# A nanobody against a Dictyoglomus HEAT repeat protein

The starting design is a nanobody that sits across the helices and adjoining loops of a HEAT repeat domain-containing protein from Dictyoglomus. All structures are computed and every effect is judged from the predicted interface, with nothing measured in the lab.

Target: MRNELVEVFVKYGKSIIPILIERLKEEDLEIKSSTIIALGRIGDKSVVPHIVEVLNNHEELAVVCAGALAKIGDKSALCQTSYNIRIKFYRTSFYARKDKKAS

Starting nanobody: DVQLVESGGGVVQPGGSLRLSCVASGYTSSNYTLGWYRQAPGKEREKVAHIDRSGGTKYADSAKGRFTISRDESKNTVYLQMNSLRPEDTAAYYCRAFNLEYAYFYWGQGTLVTVSS

Predicted structure:
């Protein structure tokens, strides 16, 4: 099911960004996830440092952060972040699913 | 496409215990939180607890100290251990999966818990 709250945030656009930045401080990963998706869809580059901070501190949110950074179009942050995300994502998913592969 | 099947509901006396199970299927490598919600007759559905993939948990105030959420990744199963049950815990209990990548969520069909006085 789609998250109706995200759609409301995107409808407000850039004016809701300060509130969304405060939402990123919530410990709840679901709140962080929906907020990051909304920020990415709004597309304001001013939020990039906040998304990068979440990416660096919350492995579970690495993929959603990368998606948001891609939508915003900050290629410099995306290049560094995409490499780290691909490494972390592959390690988490790959080793969890194929433990028998020797290193 | 995630499918969730709850089990373990039933009728129990006040002070009793039940363990709910939710088997998740149909997802691959997506990053999810799994959780339990409940809905008593005439009330809105409310969060009880959730657990993320790394084992981080969050509980509603009404559940703290009495309920424990846990997961077994080898079985793609999340559990809710409910102790010291009270009549006000009577509700349909629903499993929910929340996809952290897209903020989508999926509901199970529910399992009924009745605490009879």
């Amino acid at each position: 099911m789609r998250n109706e709250l995200v759609e409301v945030f995107v409808k407000y656009g850039k004016s809701i960004i300060p509130i969304l930045i405060e939402r990123l401080k919530e410990e709840d990963l679901e709140i962080k996830s929906s907020t990051i998706i909304a920020l990415g869809r709004i597309g304001d580059k001013s939020v990039v440092p906040h998304i990068v901070e979440v990416l660096n501190n919350h492995e579970e949110l690495a993929v959603v952060c990368a998606g948001a950074l891609a939508k915003i179009g900050d290629k410099s942050a995306l290049c560094q972040t995409s490499y780290n995300i691909r490494i972390k994502f592959y390690r988490t998913s790959f080793y969890a699913r194929k433990d028998k592969k020797a290193s | 496409d995630v499918q969730l099947v709850e089990s373990g509901g039933g009728v129990v006396q006040p002070g009793g215990s039940l363990r709910l199970s939710c088997v998740a299927s149909g997802y691959t490598s997506s990053n999810y939180t799994l959780g339990w919600y409940r809905q008593a007759p005439g009330k809105e559905r409310e969060k009880v607890a959730h657990i993320d993939r790394s084992g981080g948990t969050k509980y509603a105030d009404s559940a703290k100290g009495r309920f424990t959420i846990s997961r077994d990744e080898s079985k793609n199963t999340v559990y809710l251990q409910m102790n010291s049950l009270r009549p006000e815990d009577t509700a349909a209990y629903y499993c929910r999966a929340f996809n952290l990548e897209y903020a989508y969520f999926y509901w199970g069909q529910g399992t009924l818990v009745t605490v009879s006085s």

Numbering runs sequentially along each chain. The nanobody's Thr33, His50, Phe98 and Leu100 surround target Glu30, with which its Arg96 forms a salt bridge. Framework Lys47 pairs with target Asp28, CDR1 and CDR2 meet target Glu60, and the end of CDR3 lies against the target's N-terminus.

## CDR3 and the neighbouring loops

T28Y+E101W changes Thr28, which has no stable contact, and Glu101, which rests on target Val63. Predicted binding is about the same, so the starting design remains the reference, the best so far on which each variant is built. Tyr28 reaches target Lys101, and Trp101 hydrogen-bonds to the target's Glu60 backbone. Nanobody Asn31 loses its own bond there, perhaps cancelling the gain.

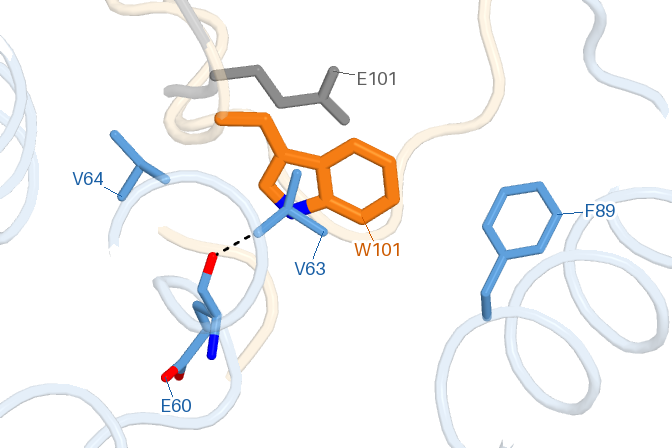
E101W beside target Glu60, Val63 and Val64, with the old side chain gray, the new one orange and target residues blue. The close-ups each come from a single predicted structure, whose polar contacts are dashed; some don't hold up in repeat predictions, and the text doesn't count them.

In G56S+F105P, Gly56 starts with no lasting contact, while Phe105 lies on target Met1 and Asn3. The modelled interaction gets stronger, and this becomes the reference. Neither new residue steadily touches the target, but the pose shifts. Proline may restrain CDR3 usefully, though the contacts do not explain the gain.

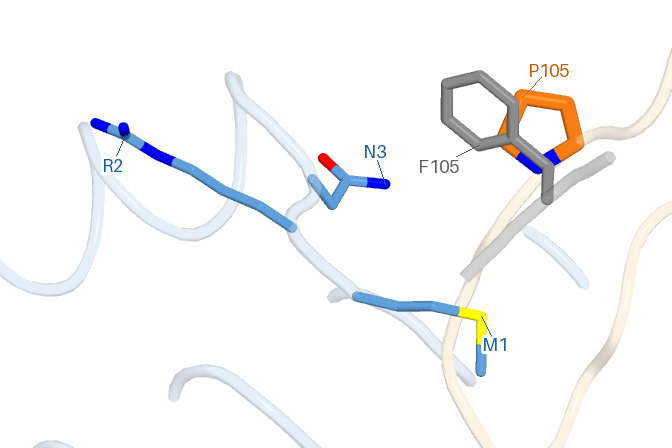
F105P beside target Met1, Arg2 and Asn3.

T33V+Y104L replaces Thr33, against target Glu30, and Tyr104, now against target Met1. The pair is expected to enhance affinity and is carried forward. Val33 keeps its contact, Leu104 spans target Met1, Arg2 and Asn3, and nanobody Leu100 adds packing against target Ser33. A closer fit is plausible, with neither mutation isolated.

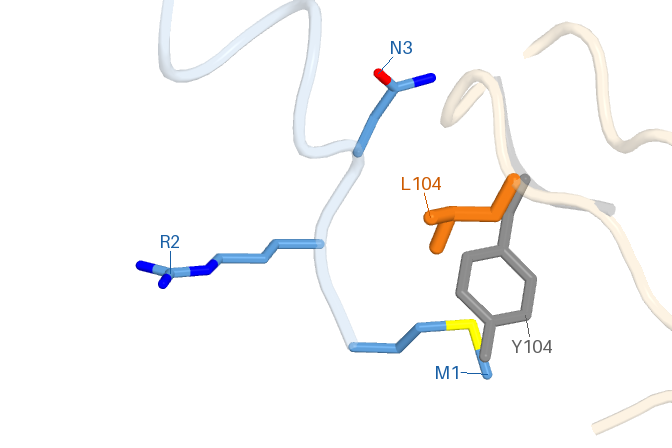
Y104L with target Met1, Arg2 and Asn3.

## Around target Glu30 and Ser33

N31A+L100F alters Asn31, hydrogen-bonded to the target's Glu60 backbone, and Leu100, which nestles among target Leu29, Glu30, Ser33 and Leu61 and bonds to Ser33 through its backbone. This is a far poorer predicted binder, with no reliable pose. The ring may overfill the leucine's site, or the asparagine's bond may be missed.

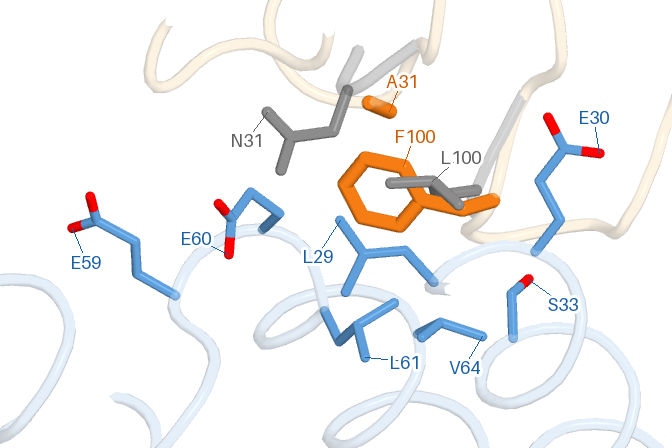
N31A+L100F laid onto the reference pose, with target Leu29, Glu30, Ser33, Glu60 and Leu61.

R96H+L104F changes the salt-bridge partner of target Glu30 and the leucine along the target's N-terminus. The variant is predicted to bind much worse. His96 only grazes Glu30, and Phe104 keeps target Met1 and Arg2 but loses Asn3. Histidine is shorter than arginine and mostly neutral, so the lost charge pair probably contributes.

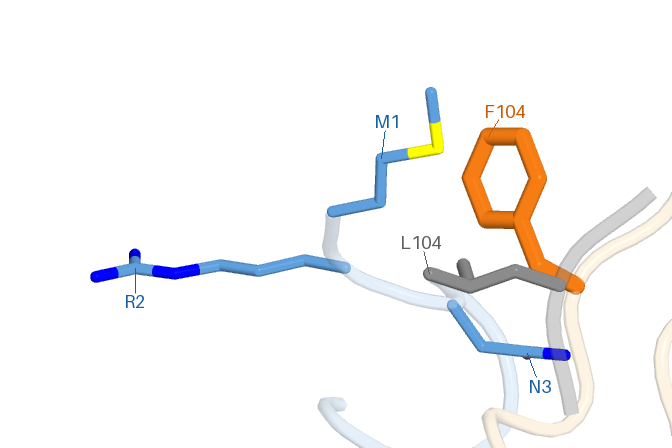
L104F beside target Met1, Arg2 and Asn3.

S54G+A103P+L104R changes Leu104 again, along with Ser54, which brushes target Glu60, and Ala103, which touches target Ser34 and makes a backbone hydrogen bond to target Asn3. Expected affinity falls sharply. The pose shifts, Pro103 meets target Ile37 and Val64, and Gly54 and Arg104 hold no stable contact. Nanobody Val33 and Leu100 leave target Glu30, and Leu100 loses its backbone bond. Proline, rigid and lacking an amide hydrogen, may misplace the loop.

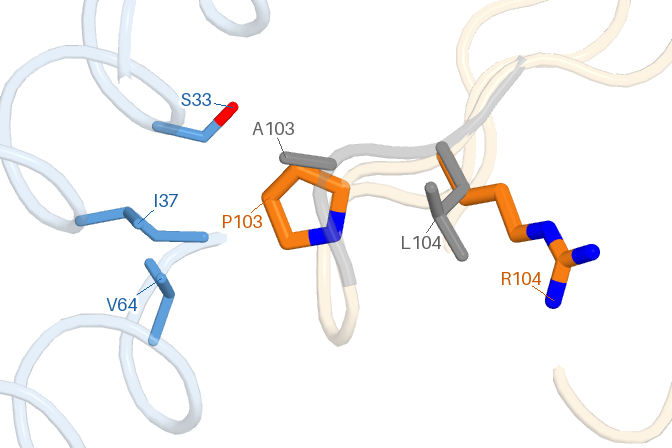
A103P+L104R near target Ser33, Ile37 and Val64, with the old binder laid onto the new pose.

## The target's N-terminus and Glu60 flank

E101D+L104D puts aspartate in place of Glu101, on target Val63, and Leu104, on the target's first three residues. Predicted affinity hardly moves, and the reference stands. Asp101 keeps Val63, while Asp104 only skims target Met1. Nanobody Asn31 and Leu100 lose some packing, but Ala103 gains target Ile37, which may compensate.

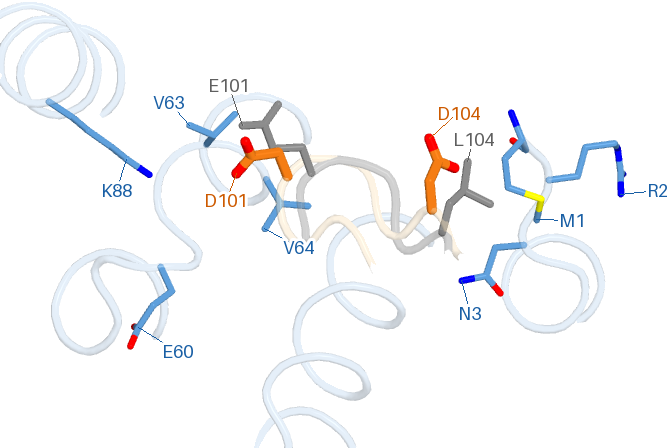
E101D+L104D with target Met1, Arg2, Asn3 and Val63.

D52V+S54G+G55R reworks CDR2, where Asp52 touches target Leu29 near the like-charged Glu60, Ser54 grazes that glutamate, and Gly55 has no regular partner. The modelled interaction is about as strong as before, so nothing is kept. Val52 contacts both target residues, while Gly54 and Arg55 engage nothing steadily. The pose shifts and nanobody Lys47 loses target Asp28, possibly offsetting the relief of repulsion.

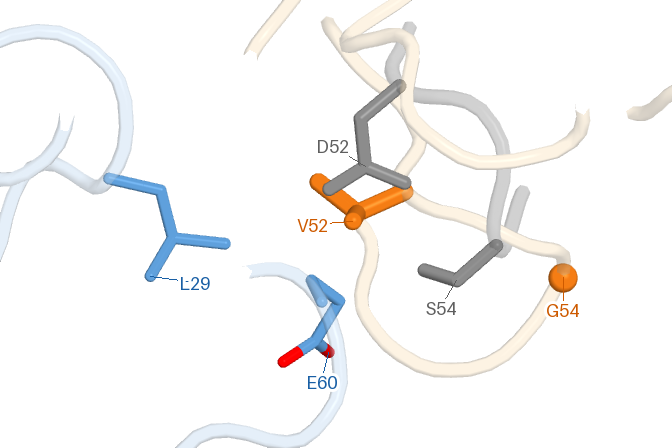
D52V+S54G beside target Leu29 and Glu60.

E101D+L104R revisits the residues on target Val63 and the N-terminus. Predicted binding is again essentially unchanged, as is the reference. Asp101 holds Val63, Arg104 scarcely reaches target Met1, and other packing is traded, with nanobody Ala103 gaining target Ser33 and Ile37. Alongside Asp101, position 104 accepts either charge, which suggests that no specific charge pairing operates there.

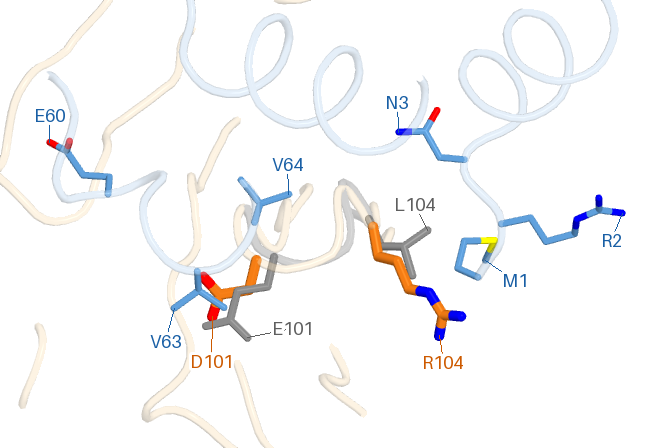
E101D+L104R with target Met1, Arg2, Asn3 and Val63.

## From target Glu30 to the base of CDR3

V33I+F98Y+L104V enlarges two residues touching target Glu30 and shortens the one on the N-terminus. The result is a poorer predicted binder. In a shifted pose, Ile33 and Tyr98 still touch Glu30, Ile33 adds target Leu29, and Val104 retains only target Met1. Central crowding or reduced reach at the edge could be responsible.

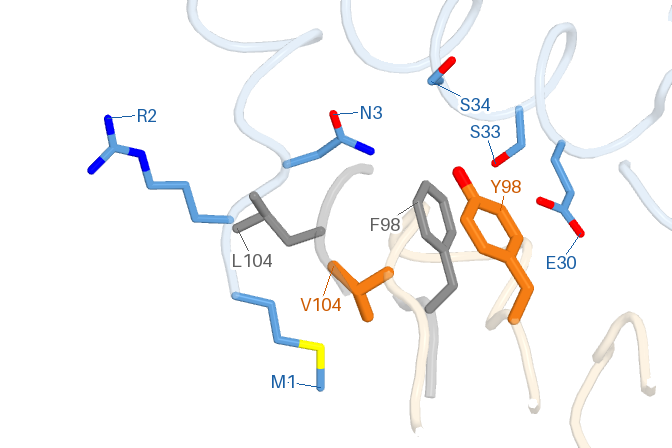
F98Y+L104V near target Met1, Arg2, Asn3 and Glu30.

L34M+P105H changes Leu34, which has no persistent target contact, and Pro105, which just brushes target Met1. The modelled interaction gets much weaker. Both new residues behave much like the old, although nanobody Leu104 loses target Asn3. So small a change in contacts leaves the drop unexplained, but losing proline's backbone restraint is one possibility.

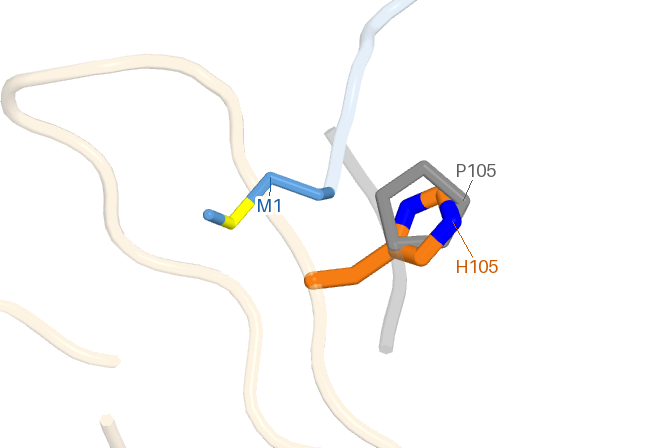
P105H beside target Met1.

S54A+L104F replaces the serine grazing target Glu60 and the leucine on target Met1, Arg2 and Asn3. Together they are expected to reduce affinity. Ala54 has no stable partner, and Phe104 again misses Asn3. The ring may suit this edge less well than leucine, though its effect is not isolated.

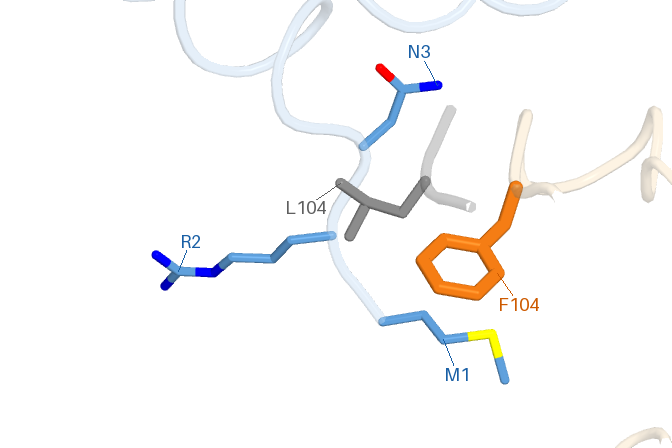
L104F with target Met1, Arg2 and Asn3.

S54Y+R96N changes the same serine and the arginine paired with target Glu30. This variant is predicted to bind far worse. Tyr54 hydrogen-bonds to target Glu59 and lies against Glu60, and nanobody Lys47 and Lys58 gain salt bridges to target Glu30 and Asp28, respectively. Asn96, however, holds no contact, and nanobody Asp52 and Leu104 lose packing. The added bonds apparently cannot replace the central arginine.

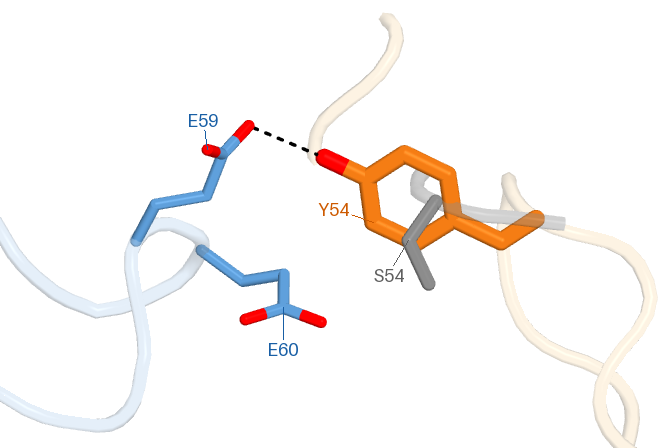
S54Y beside target Glu59 and Glu60.

## CDR3 along the target's helices

L34M+E101D+Y102T changes the noncontacting Leu34, Glu101 on target Val63, and Tyr102, which skims target Ile37. It is a better predicted binder and becomes the reference. The new residues make the same contacts as the old, and nanobody Asn31, Leu100 and Leu104 even shed some packing, so contacts do not account for the gain. Met34 is tolerated here, which points to P105H as the likelier problem in the earlier pair.

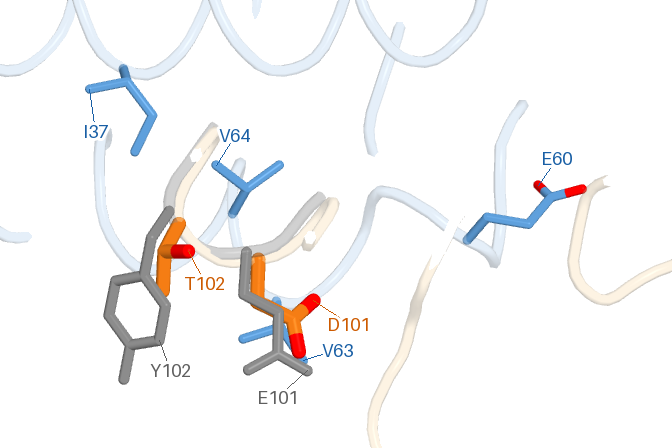
E101D+Y102T near target Ile37 and Val63, with the old binder laid onto the new pose.

D52I+D101E+T102Y restores the earlier residues beside target Val63 and Ile37 and replaces Asp52, on target Leu29 near Glu60. Expected affinity stays level, and the reference is retained. Ile52 touches both Leu29 and Glu60, and nanobody Leu104 regains target Asn3. Removing the like charge again brings no net benefit, although the reversions could mask one.

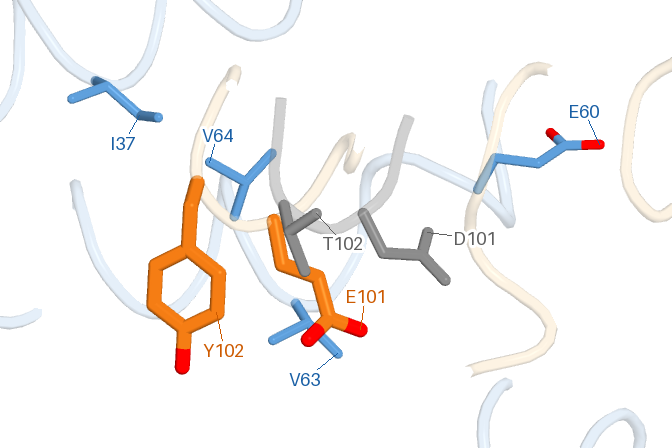
D101E+T102Y with target Ile37, Glu60, Val63 and Val64.

V33P+L100E+A103Y alters Val33 on target Glu30, Leu100 among target Leu29, Glu30 and Leu61, and Ala103 at target Asn3 and Ser34. The modelled interaction weakens greatly, and no dependable pose emerges. A carboxylate between leucines and beside another glutamate is probably unfavorable, though the proline or tyrosine could also disrupt the fit.

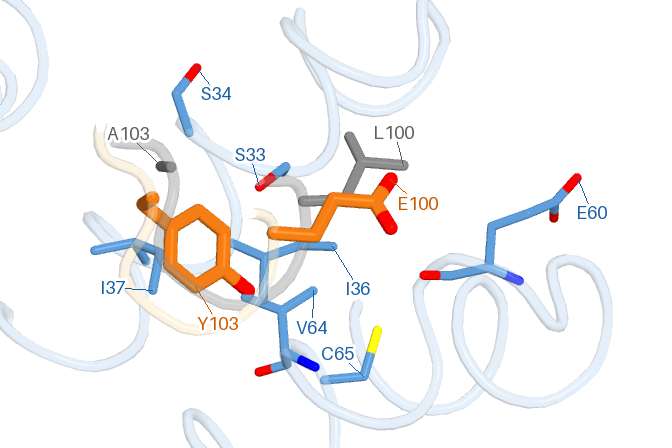
L100E+A103Y laid onto the reference pose, near target Ser33, Ser34, Ile37 and Val64.

S54R+L100H+A103Y changes those same two CDR3 residues and the serine at the edge of target Glu60. Predicted binding is far worse, and the placement is too uncertain to read contacts from. Every variant that replaces Leu100 has ended this way, suggesting that its aliphatic shape matters, although two of them share the bulky Tyr103.

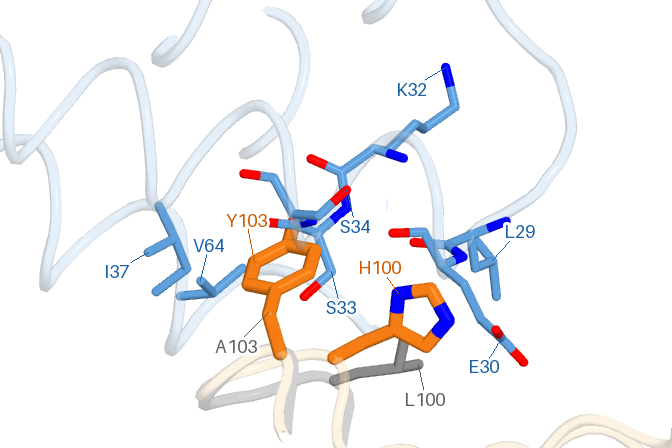
L100H+A103Y laid onto the reference pose, near target Leu29, Glu30, Ser33 and Ser34.

F98T+L104D replaces the ring against target Glu30 and the leucine on target Met1 and Arg2. The pair is expected to reduce affinity. Thr98 hydrogen-bonds to Glu30, Asp104 keeps only Met1, and nanobody Lys47 and Lys58 gain salt bridges. Nanobody Arg96 loses its bridge to Glu30, so Phe98 may help hold that pair in place.

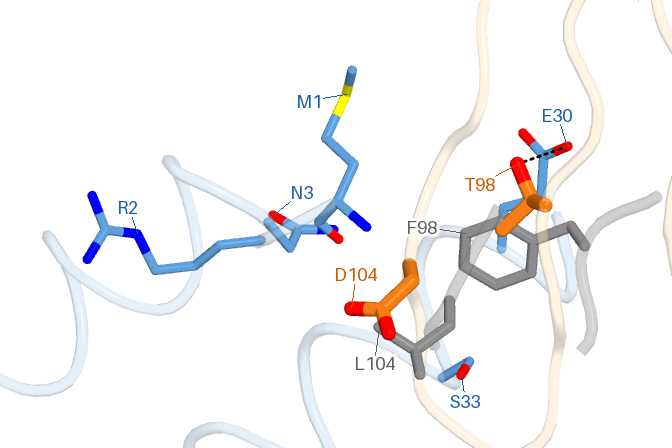
F98T+L104D with target Met1, Arg2, Asn3 and Glu30.

## The interface as a whole

The best design is the reference established by L34M+E101D+Y102T. It carries T33V+L34M+G56S+E101D+Y102T+Y104L+F105P, has a confidently modelled interface, and is predicted to bind far better than the start.

Final nanobody: DVQLVESGGGVVQPGGSLRLSCVASGYTSSNYVMGWYRQAPGKEREKVAHIDRSGSTKYADSAKGRFTISRDESKNTVYLQMNSLRPEDTAAYYCRAFNLDTALPYWGQGTLVTVSS

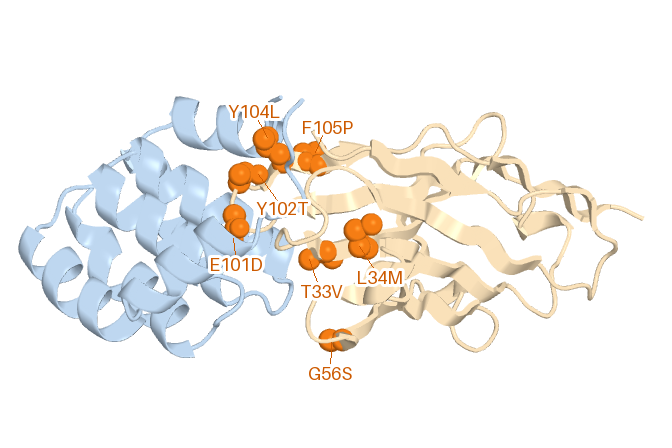
The final complex, with the target pale blue, the nanobody pale orange and side chains that differ from the start as orange spheres.

The predictions favor a binder built around target Glu30, with Arg96 supplying a long, positive side chain and Val33 and Phe98 packing alongside. They also favor an aliphatic Leu100 between target Leu29 and Leu61, and a small Ala103 whose backbone can bond to target Asn3. On the flanks, the nanobody's Asn31 bonds to the target's Glu60 backbone and its Lys47 pairs with target Asp28. Leu104 and Pro105 are the preferred ending for CDR3, though position 104 tolerates some change, as do 52 and 101.

The predictions argue against shortening Arg96, putting aromatic or charged residues at 100, placing proline or tyrosine at 103, or trading Pro105 for histidine. These are inferences from combined mutations, but no variant that loses the central salt bridge recovers its predicted affinity through extra bonds elsewhere.